# Fitting a nanobody to a Streptomyces primase/polymerase domain protein

Exposed strands pose a double problem for a binder: their backbone needs well-aligned hydrogen bonds, while their side chains need partners of matching shape and polarity. This site also mixes greasy residues with charged ones. It belongs to a DNA primase/polymerase bifunctional N-terminal domain-containing protein from an unclassified Streptomyces.

Target sequence, possibly a single domain: MIESTAETAMQWLASAAPDPRACRQQWEDNPFTTVLLPAGLRWDVLLVPGRLGYAVFDLLERRSGAPGPVLADIAGARIGVFVPPGSTEHWPRDVSWTAGLDTWIWVPCPGRAAREAHWLVPPDGNGTLNDPDVVEEVLLEATTPTASPCA

Starting nanobody: QVQLQESGGGLVQAGGSLRLSCAASGTSGLVIMKGWYRQAPGKERELVAGIYSDGSIKYADSVKGRFTISRDNAKNTVYLQMNSLKPEDTAVYYCAVLLPIPEDPNVARLYWGQGTQVTVSS

Co-folded model of the target and the binder:
Amino acid sequence: MIESTAETAMQWLASAAPDPRACRQQWEDNPFTTVLLPAGLRWDVLLVPGRLGYAVFDLLERRSGAPGPVLADIAGARIGVFVPPGSTEHWPRDVSWTAGLDTWIWVPCPGRAAREAHWLVPPDGNGTLNDPDVVEEVLLEATTPTASPCA
Amino acid sequence: QVQLQESGGGLVQAGGSLRLSCAASGTSGLVIMKGWYRQAPGKERELVAGIYSDGSIKYADSVKGRFTISRDNAKNTVYLQMNSLKPEDTAVYYCAVLLPIPEDPNVARLYWGQGTQVTVSS
């Protein structure tokens, strides 16, 4: 496969950086590392820790069928769900929090895994993000106790 | 608690020079980046120059060759030498530092000074 969705995804992610060319160059020079990128401009990141984060991801895949970008932040032991900027400002902060304006997160190159982080669902390069209404429903379901487990 | 104090701004004729300084305090631990942003009226704030923890330096394309960022570790101070100034360089210049946050060291936050006005007359 010569054509690469990973290249368009890399360009889209790098467009959030203060110097997009330097960001792309950093990944080209060090393809198995992360780059620190600002949230709050093109996307916010909902950070959901531990087992709750993976439960949220599993539900999101089932509900969405084609979810937007989802990051496994191995170093932070959590899942990052990419959402539109400002879309989660009013959400309760007791189970998760959103990285937004003035907050920066480590982001791996699309199509590559870093020790610190990798993509569960990489960006598509077209600016697709997770639907905040679906993410909210999934988060609520994942945090709600049930009378009996379902496998 | 992070405090940043800029100085050195002012009015200068085109072709002239200014040197900005930023004294930092409350920056315990690793500073990922320290540098300068600017914001002209009606425009978004943009990175001008930054020094990263690995020693690398980045400049905006519009200032390369004219501006030089440097630091004095003994004084915990970062400088921006601005030469060959143009009216387009008129903006509020903000010192900024990027630090891991205490509650979550795998996330970083950008902290800002109050800004110093630079006005370049034609």

All structures and binding effects here are computed, with nothing measured. Numbering runs sequentially along each chain, rather than following an antibody scheme. Each round edits the incumbent, the best nanobody so far, and is judged against it.

## Round 1: p.Leu98Asp

Does p.Leu98Asp in CDR3 make the association less stable?

Prediction: Yes, far less stable.

Leu98 rests against target Leu36 and Trp104, whereas the aspartate variant cannot be placed reliably. Burying a charge against this greasy pair probably costs too much. Leucine stays.

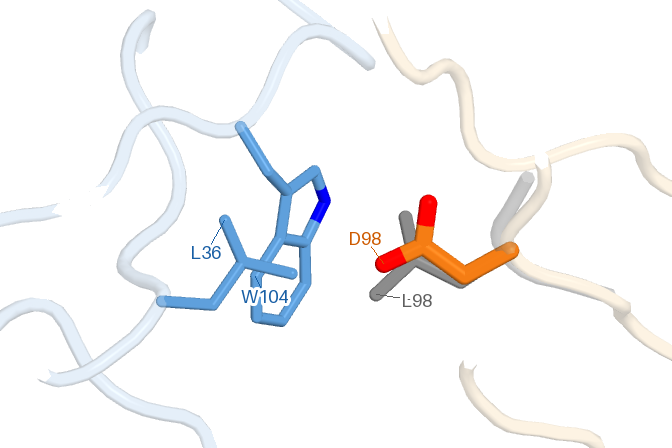
p.Leu98Asp overlaid on the earlier pose near target Leu36 and Trp104, with the old side chain gray, the new one orange and target residues blue. Dashes in these pictures mark polar contacts in a single prediction; the text goes by what most predictions agree on, which may be fewer bonds.

## Round 2: p.Val107Leu

Does p.Val107Leu in CDR3 hurt or help binding?

Prediction: It helps greatly.

Valine touches target Trp97, while the longer leucine reaches target Leu47, Thr103 and Ile105. Binder Asn106 also gains a backbone hydrogen bond with target Trp106, suggesting that a better hydrophobic fit settles the loop against the strand. This becomes the incumbent.

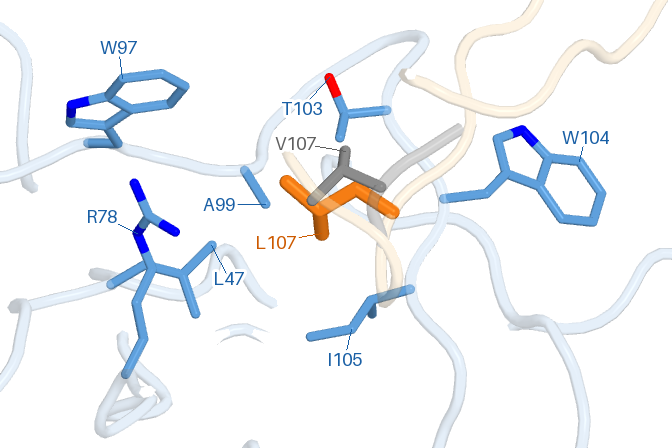
p.Val107Leu with target Leu47, Trp97, Thr103 and Ile105.

## Round 3: p.Leu98Phe and p.Asn106Tyr

Do p.Leu98Phe and p.Asn106Tyr, both in CDR3, bring stronger binding?

Prediction: No, binding weakens sharply.

In the incumbent, Asn106 hydrogen-bonds to target Asp73 and the backbone of Trp106. With both rings installed, no dependable binding arrangement emerges. Either could crowd the interface, so the blame cannot be assigned. Neither is kept.

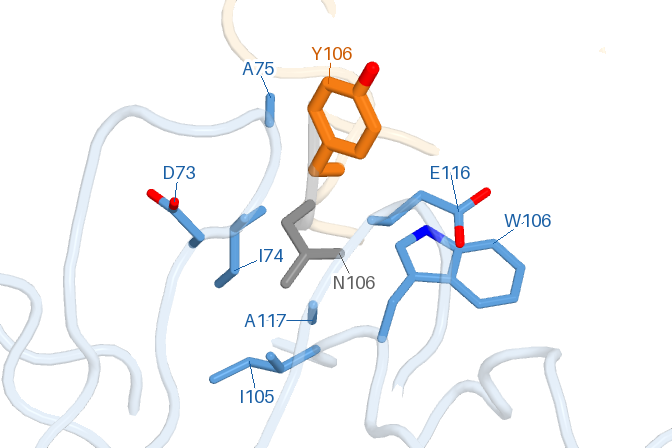
p.Asn106Tyr with target Asp73, Ala75 and Trp106.

## Round 4: p.Lys58Phe

Does p.Lys58Phe in CDR2 destabilize the complex?

Prediction: No, it becomes more stable.

Lysine forms a salt bridge with target Asp19. Phenylalanine gives that up but lies against both Pro18 and Asp19. Aromatic rings pair well with proline, which plausibly outweighs a charge pair competing with water. The edit carries forward.

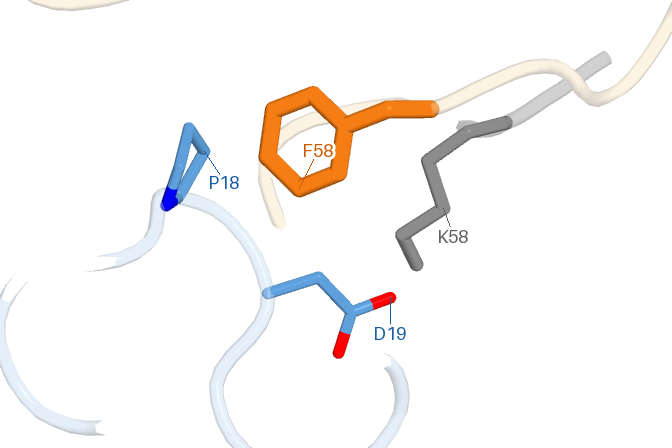
p.Lys58Phe beside target Pro18 and Asp19.

## Round 5: p.Leu110Arg

Is p.Leu110Arg in CDR3 a help or a hindrance to binding?

Prediction: A major hindrance.

Both residues touch target Asp102 and share a backbone hydrogen bond with it. Arginine adds a salt bridge, but binder Leu107 loses contact with target Thr103. The charge pair may pull the loop out of position, though the contacts hardly explain so large a drop. Leucine remains.

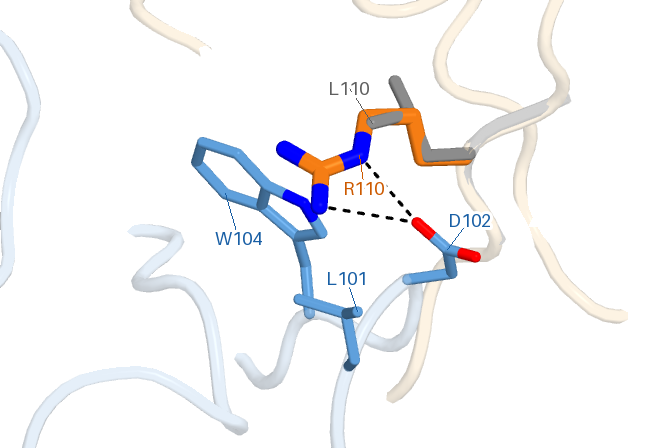
p.Leu110Arg near target Leu101, Asp102 and Trp104.

## Round 6: p.Tyr52Trp and p.Ser56Arg

Do p.Tyr52Trp and p.Ser56Arg in CDR2 strengthen binding over the incumbent?

Prediction: Yes, stronger binding results.

Neither original residue touches the target consistently. Trp52 now leans on target Trp104, and Arg56 hydrogen-bonds to target Gln26. Longer side chains seem to close gaps here, though their separate contributions are unknown. Both join the incumbent.

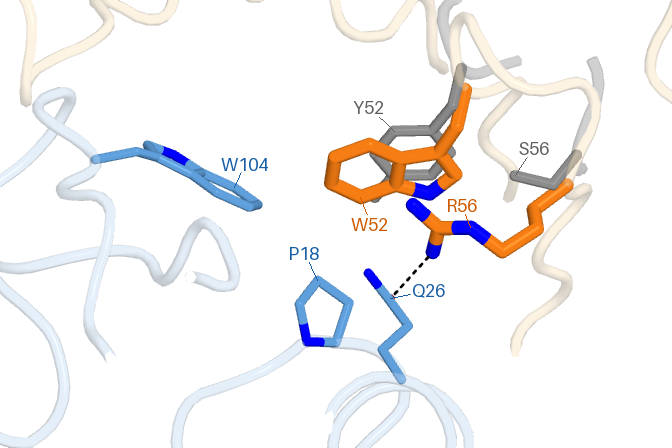
p.Tyr52Trp and p.Ser56Arg with target Pro18, Gln26 and Trp104.

## Round 7: p.Leu98Ile

Does p.Leu98Ile in CDR3 make the association less stable?

Prediction: No, stability is about the same.

Isoleucine keeps the contact with target Trp104 while losing Leu36. A similarly sized hydrocarbon appears sufficient despite its different branching. The incumbent stands.

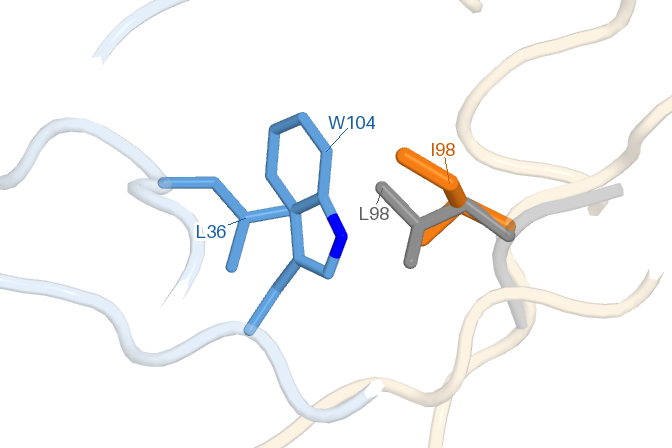
p.Leu98Ile beside target Leu36 and Trp104.

## Round 8: p.Leu98Lys and p.Leu107Trp

Do the CDR3 edits p.Leu98Lys and p.Leu107Trp hurt or help binding?

Prediction: They hurt badly.

The modelled placement becomes unreliable. Lysine would bring charge to target Leu36 and Trp104, while tryptophan may overfill the space by target Leu47, Thr103 and Ile105. Either could be responsible, and both are dropped.

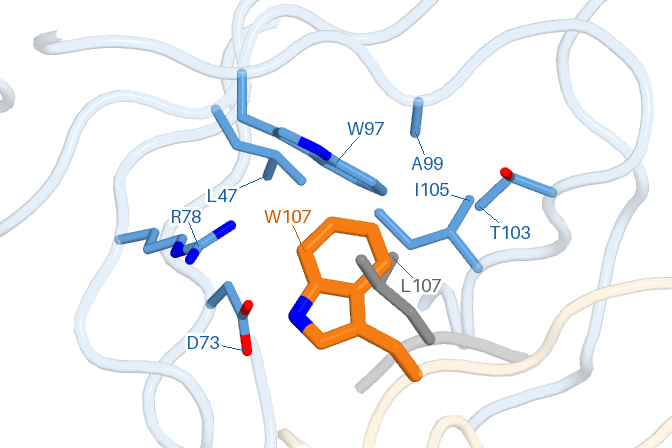
p.Leu107Trp overlaid on the earlier pose, with target Leu47, Trp97, Thr103 and Ile105.

## Round 9: p.Pro105Leu

Does p.Pro105Leu in CDR3 give stronger binding than the incumbent?

Prediction: No, binding weakens.

Proline nestles against target Ala75 and Gly76, whereas leucine only grazes target Trp106. Binder Asn106 also loses its packing and a hydrogen bond with that tryptophan. Proline's rigid ring probably shapes the loop for its neighbour, and it stays.

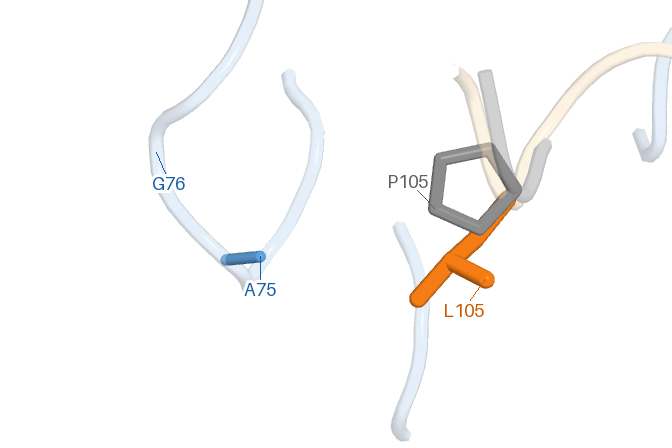
p.Pro105Leu beside target Ala75 and Gly76.

## Round 10: p.Ala108Met

Does p.Ala108Met in CDR3 loosen the association?

Prediction: Yes, it becomes less stable.

Methionine retains alanine's contact with target Leu36 and backbone hydrogen bond to Trp104, and also reaches Trp106. Binder Asn106 and Leu107 pick up target Ala75 and Arg78, respectively. However, binder Ile32 leaves Leu36, and Pro105 leaves Ala75 and Gly76. The bulk seems to displace useful packing, so alanine remains.

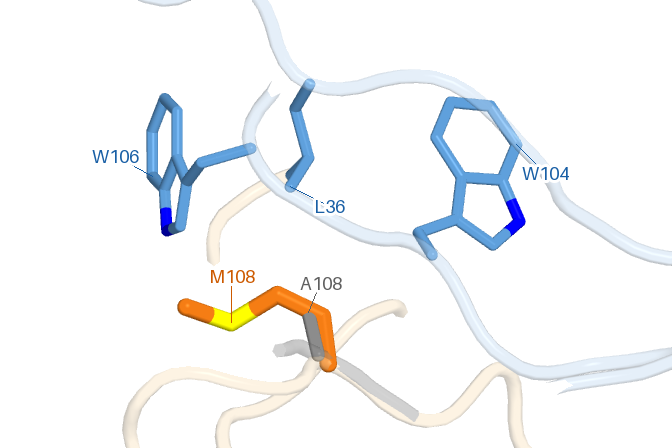
p.Ala108Met with target Leu36, Trp104 and Trp106.

## Round 11: p.Leu107Glu and p.Leu110Lys

Do p.Leu107Glu and p.Leu110Lys in CDR3 help binding or harm it?

Prediction: They harm it severely.

No convincing complex is found. Glutamate would put charge against target Leu47 and Ile105, while lysine by target Asp102 echoes the arginine of round 5. Both are plausible causes, and neither is kept.

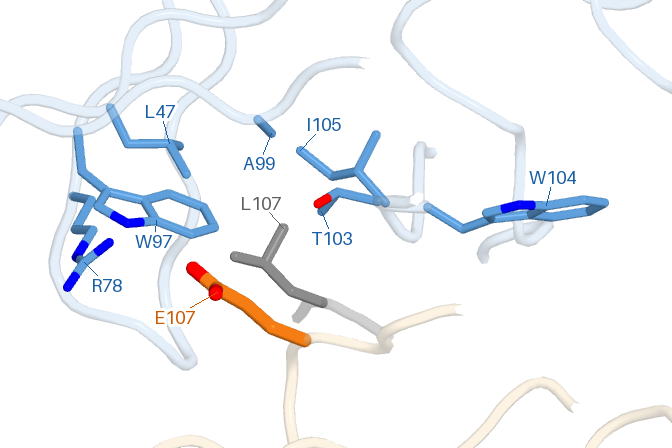
p.Leu107Glu overlaid on the earlier pose, with target Leu47, Arg78, Thr103 and Ile105.

## Round 12: p.Leu107Phe

Does p.Leu107Phe in CDR3 bring about tighter binding?

Prediction: No, binding is weaker.

Phenylalanine keeps leucine's partners and adds target Ala75 and Trp97. Yet binder Pro105 comes away from target Ala75 and Gly76, and Asn106 stops packing against target Asp73. The ring apparently makes room at its neighbours' expense. Leucine stays.

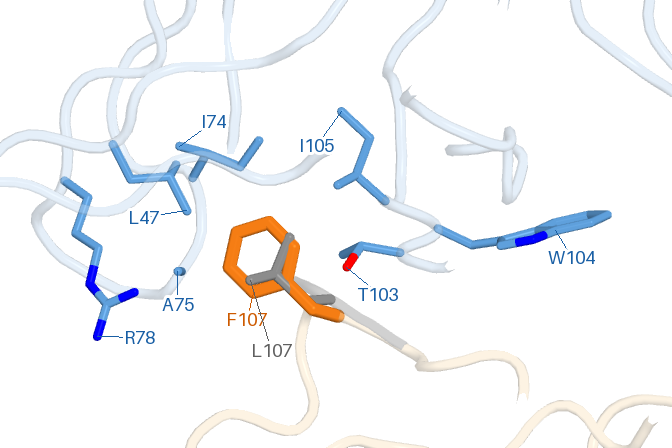
p.Leu107Phe with target Leu47, Ala75, Thr103 and Ile105.

## Round 13: p.Leu98Lys and p.Asn106Gln

Do p.Leu98Lys and p.Asn106Gln in CDR3 reduce the complex's stability?

Prediction: Yes, drastically.

The nanobody has no trustworthy placement. Round 1 makes the charge near target Leu36 and Trp104 a suspect, but glutamine's extra length could also misalign the hydrogen bonds to target Asp73 and Trp106. Both edits are discarded.

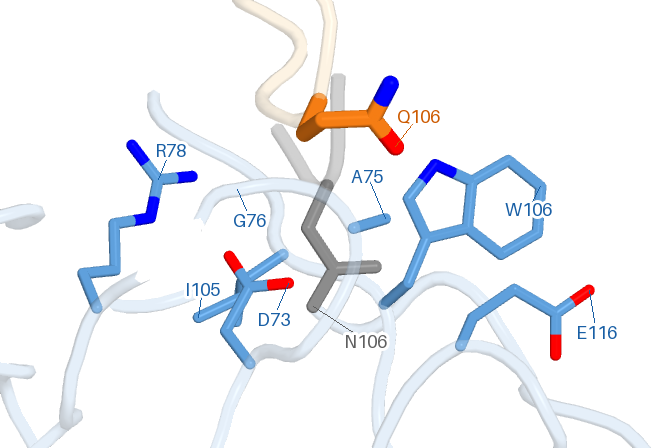
p.Asn106Gln with target Asp73, Ala75 and Trp106.

## Round 14: p.Phe58Tyr

Does p.Phe58Tyr in CDR2 hurt or help binding?

Prediction: Neither.

Tyrosine preserves the packing against target Pro18 and Asp19 and adds a hydrogen bond to Pro18's backbone. That bond may merely replace one with water. Phenylalanine remains.

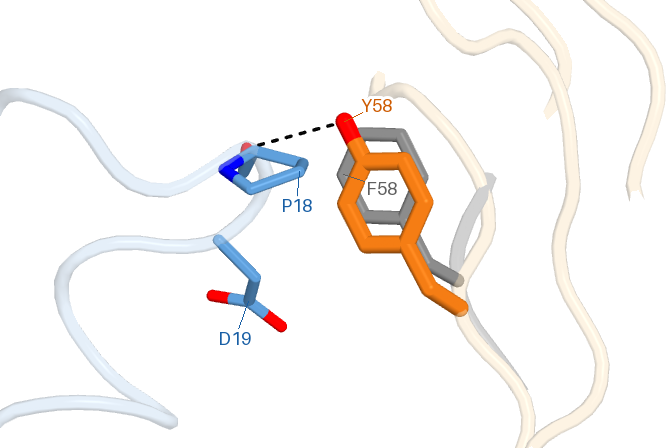
p.Phe58Tyr beside target Pro18 and Asp19.

## Round 15: p.Leu98Ile and p.Arg109Lys

Do p.Leu98Ile and p.Arg109Lys in CDR3 strengthen binding?

Prediction: No, binding roughly matches the incumbent's.

Isoleucine again keeps target Trp104 and loses Leu36. Arg109 only brushes target Trp97, Leu101, Asp102 and Thr103, and lysine just skims Asp102, so little seems at stake. Neither edit is adopted.

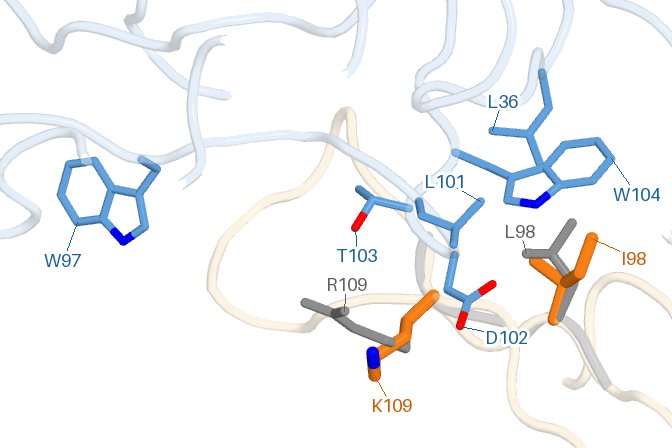
p.Leu98Ile and p.Arg109Lys with target Leu36, Trp97, Asp102 and Trp104.

## What this target wants

The best design combines p.Tyr52Trp, p.Ser56Arg, p.Lys58Phe and p.Val107Leu. Its interface is confidently modelled, and its predicted binding far exceeds that of the start.

Final nanobody: QVQLQESGGGLVQAGGSLRLSCAASGTSGLVIMKGWYRQAPGKERELVAGIWSDGRIFYADSVKGRFTISRDNAKNTVYLQMNSLKPEDTAVYYCAVLLPIPEDPNLARLYWGQGTQVTVSS

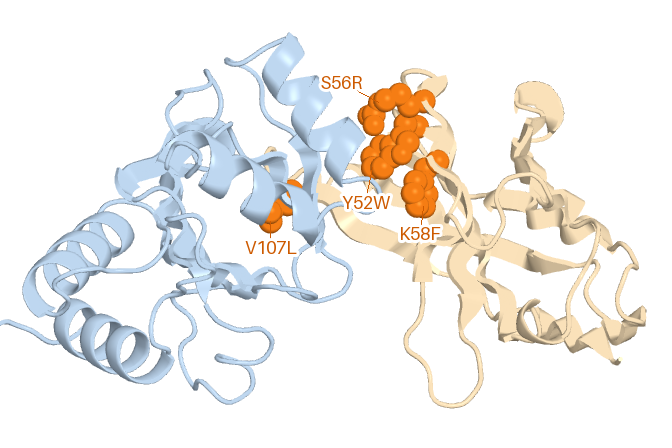
The final complex, with the target pale blue, the binder pale orange and side chains that differ from the start as orange spheres.

The predictions favor a CDR3 laid along the target's strand, with binder Asn106, Ala108 and Leu110 making backbone hydrogen bonds to target Trp106, Trp104 and Asp102, respectively. Around this spine, they favor leucine or isoleucine at binder position 98, rigid proline at 105, small alanine at 108, and leucine at 107, where valine seems too short and phenylalanine too bulky. Binder Asp104 and Asn106 supply polar partners for target Arg78 and Asp73.

In CDR2, they favor phenylalanine or tyrosine at 58 against target Pro18, plus Trp52 and Arg56 as a pair reaching target Trp104 and Gln26.

The computed results argue against charge at binder position 98, arginine at 110 despite its salt bridge, and extra bulk in CDR3 that gains contacts by dislodging its neighbours.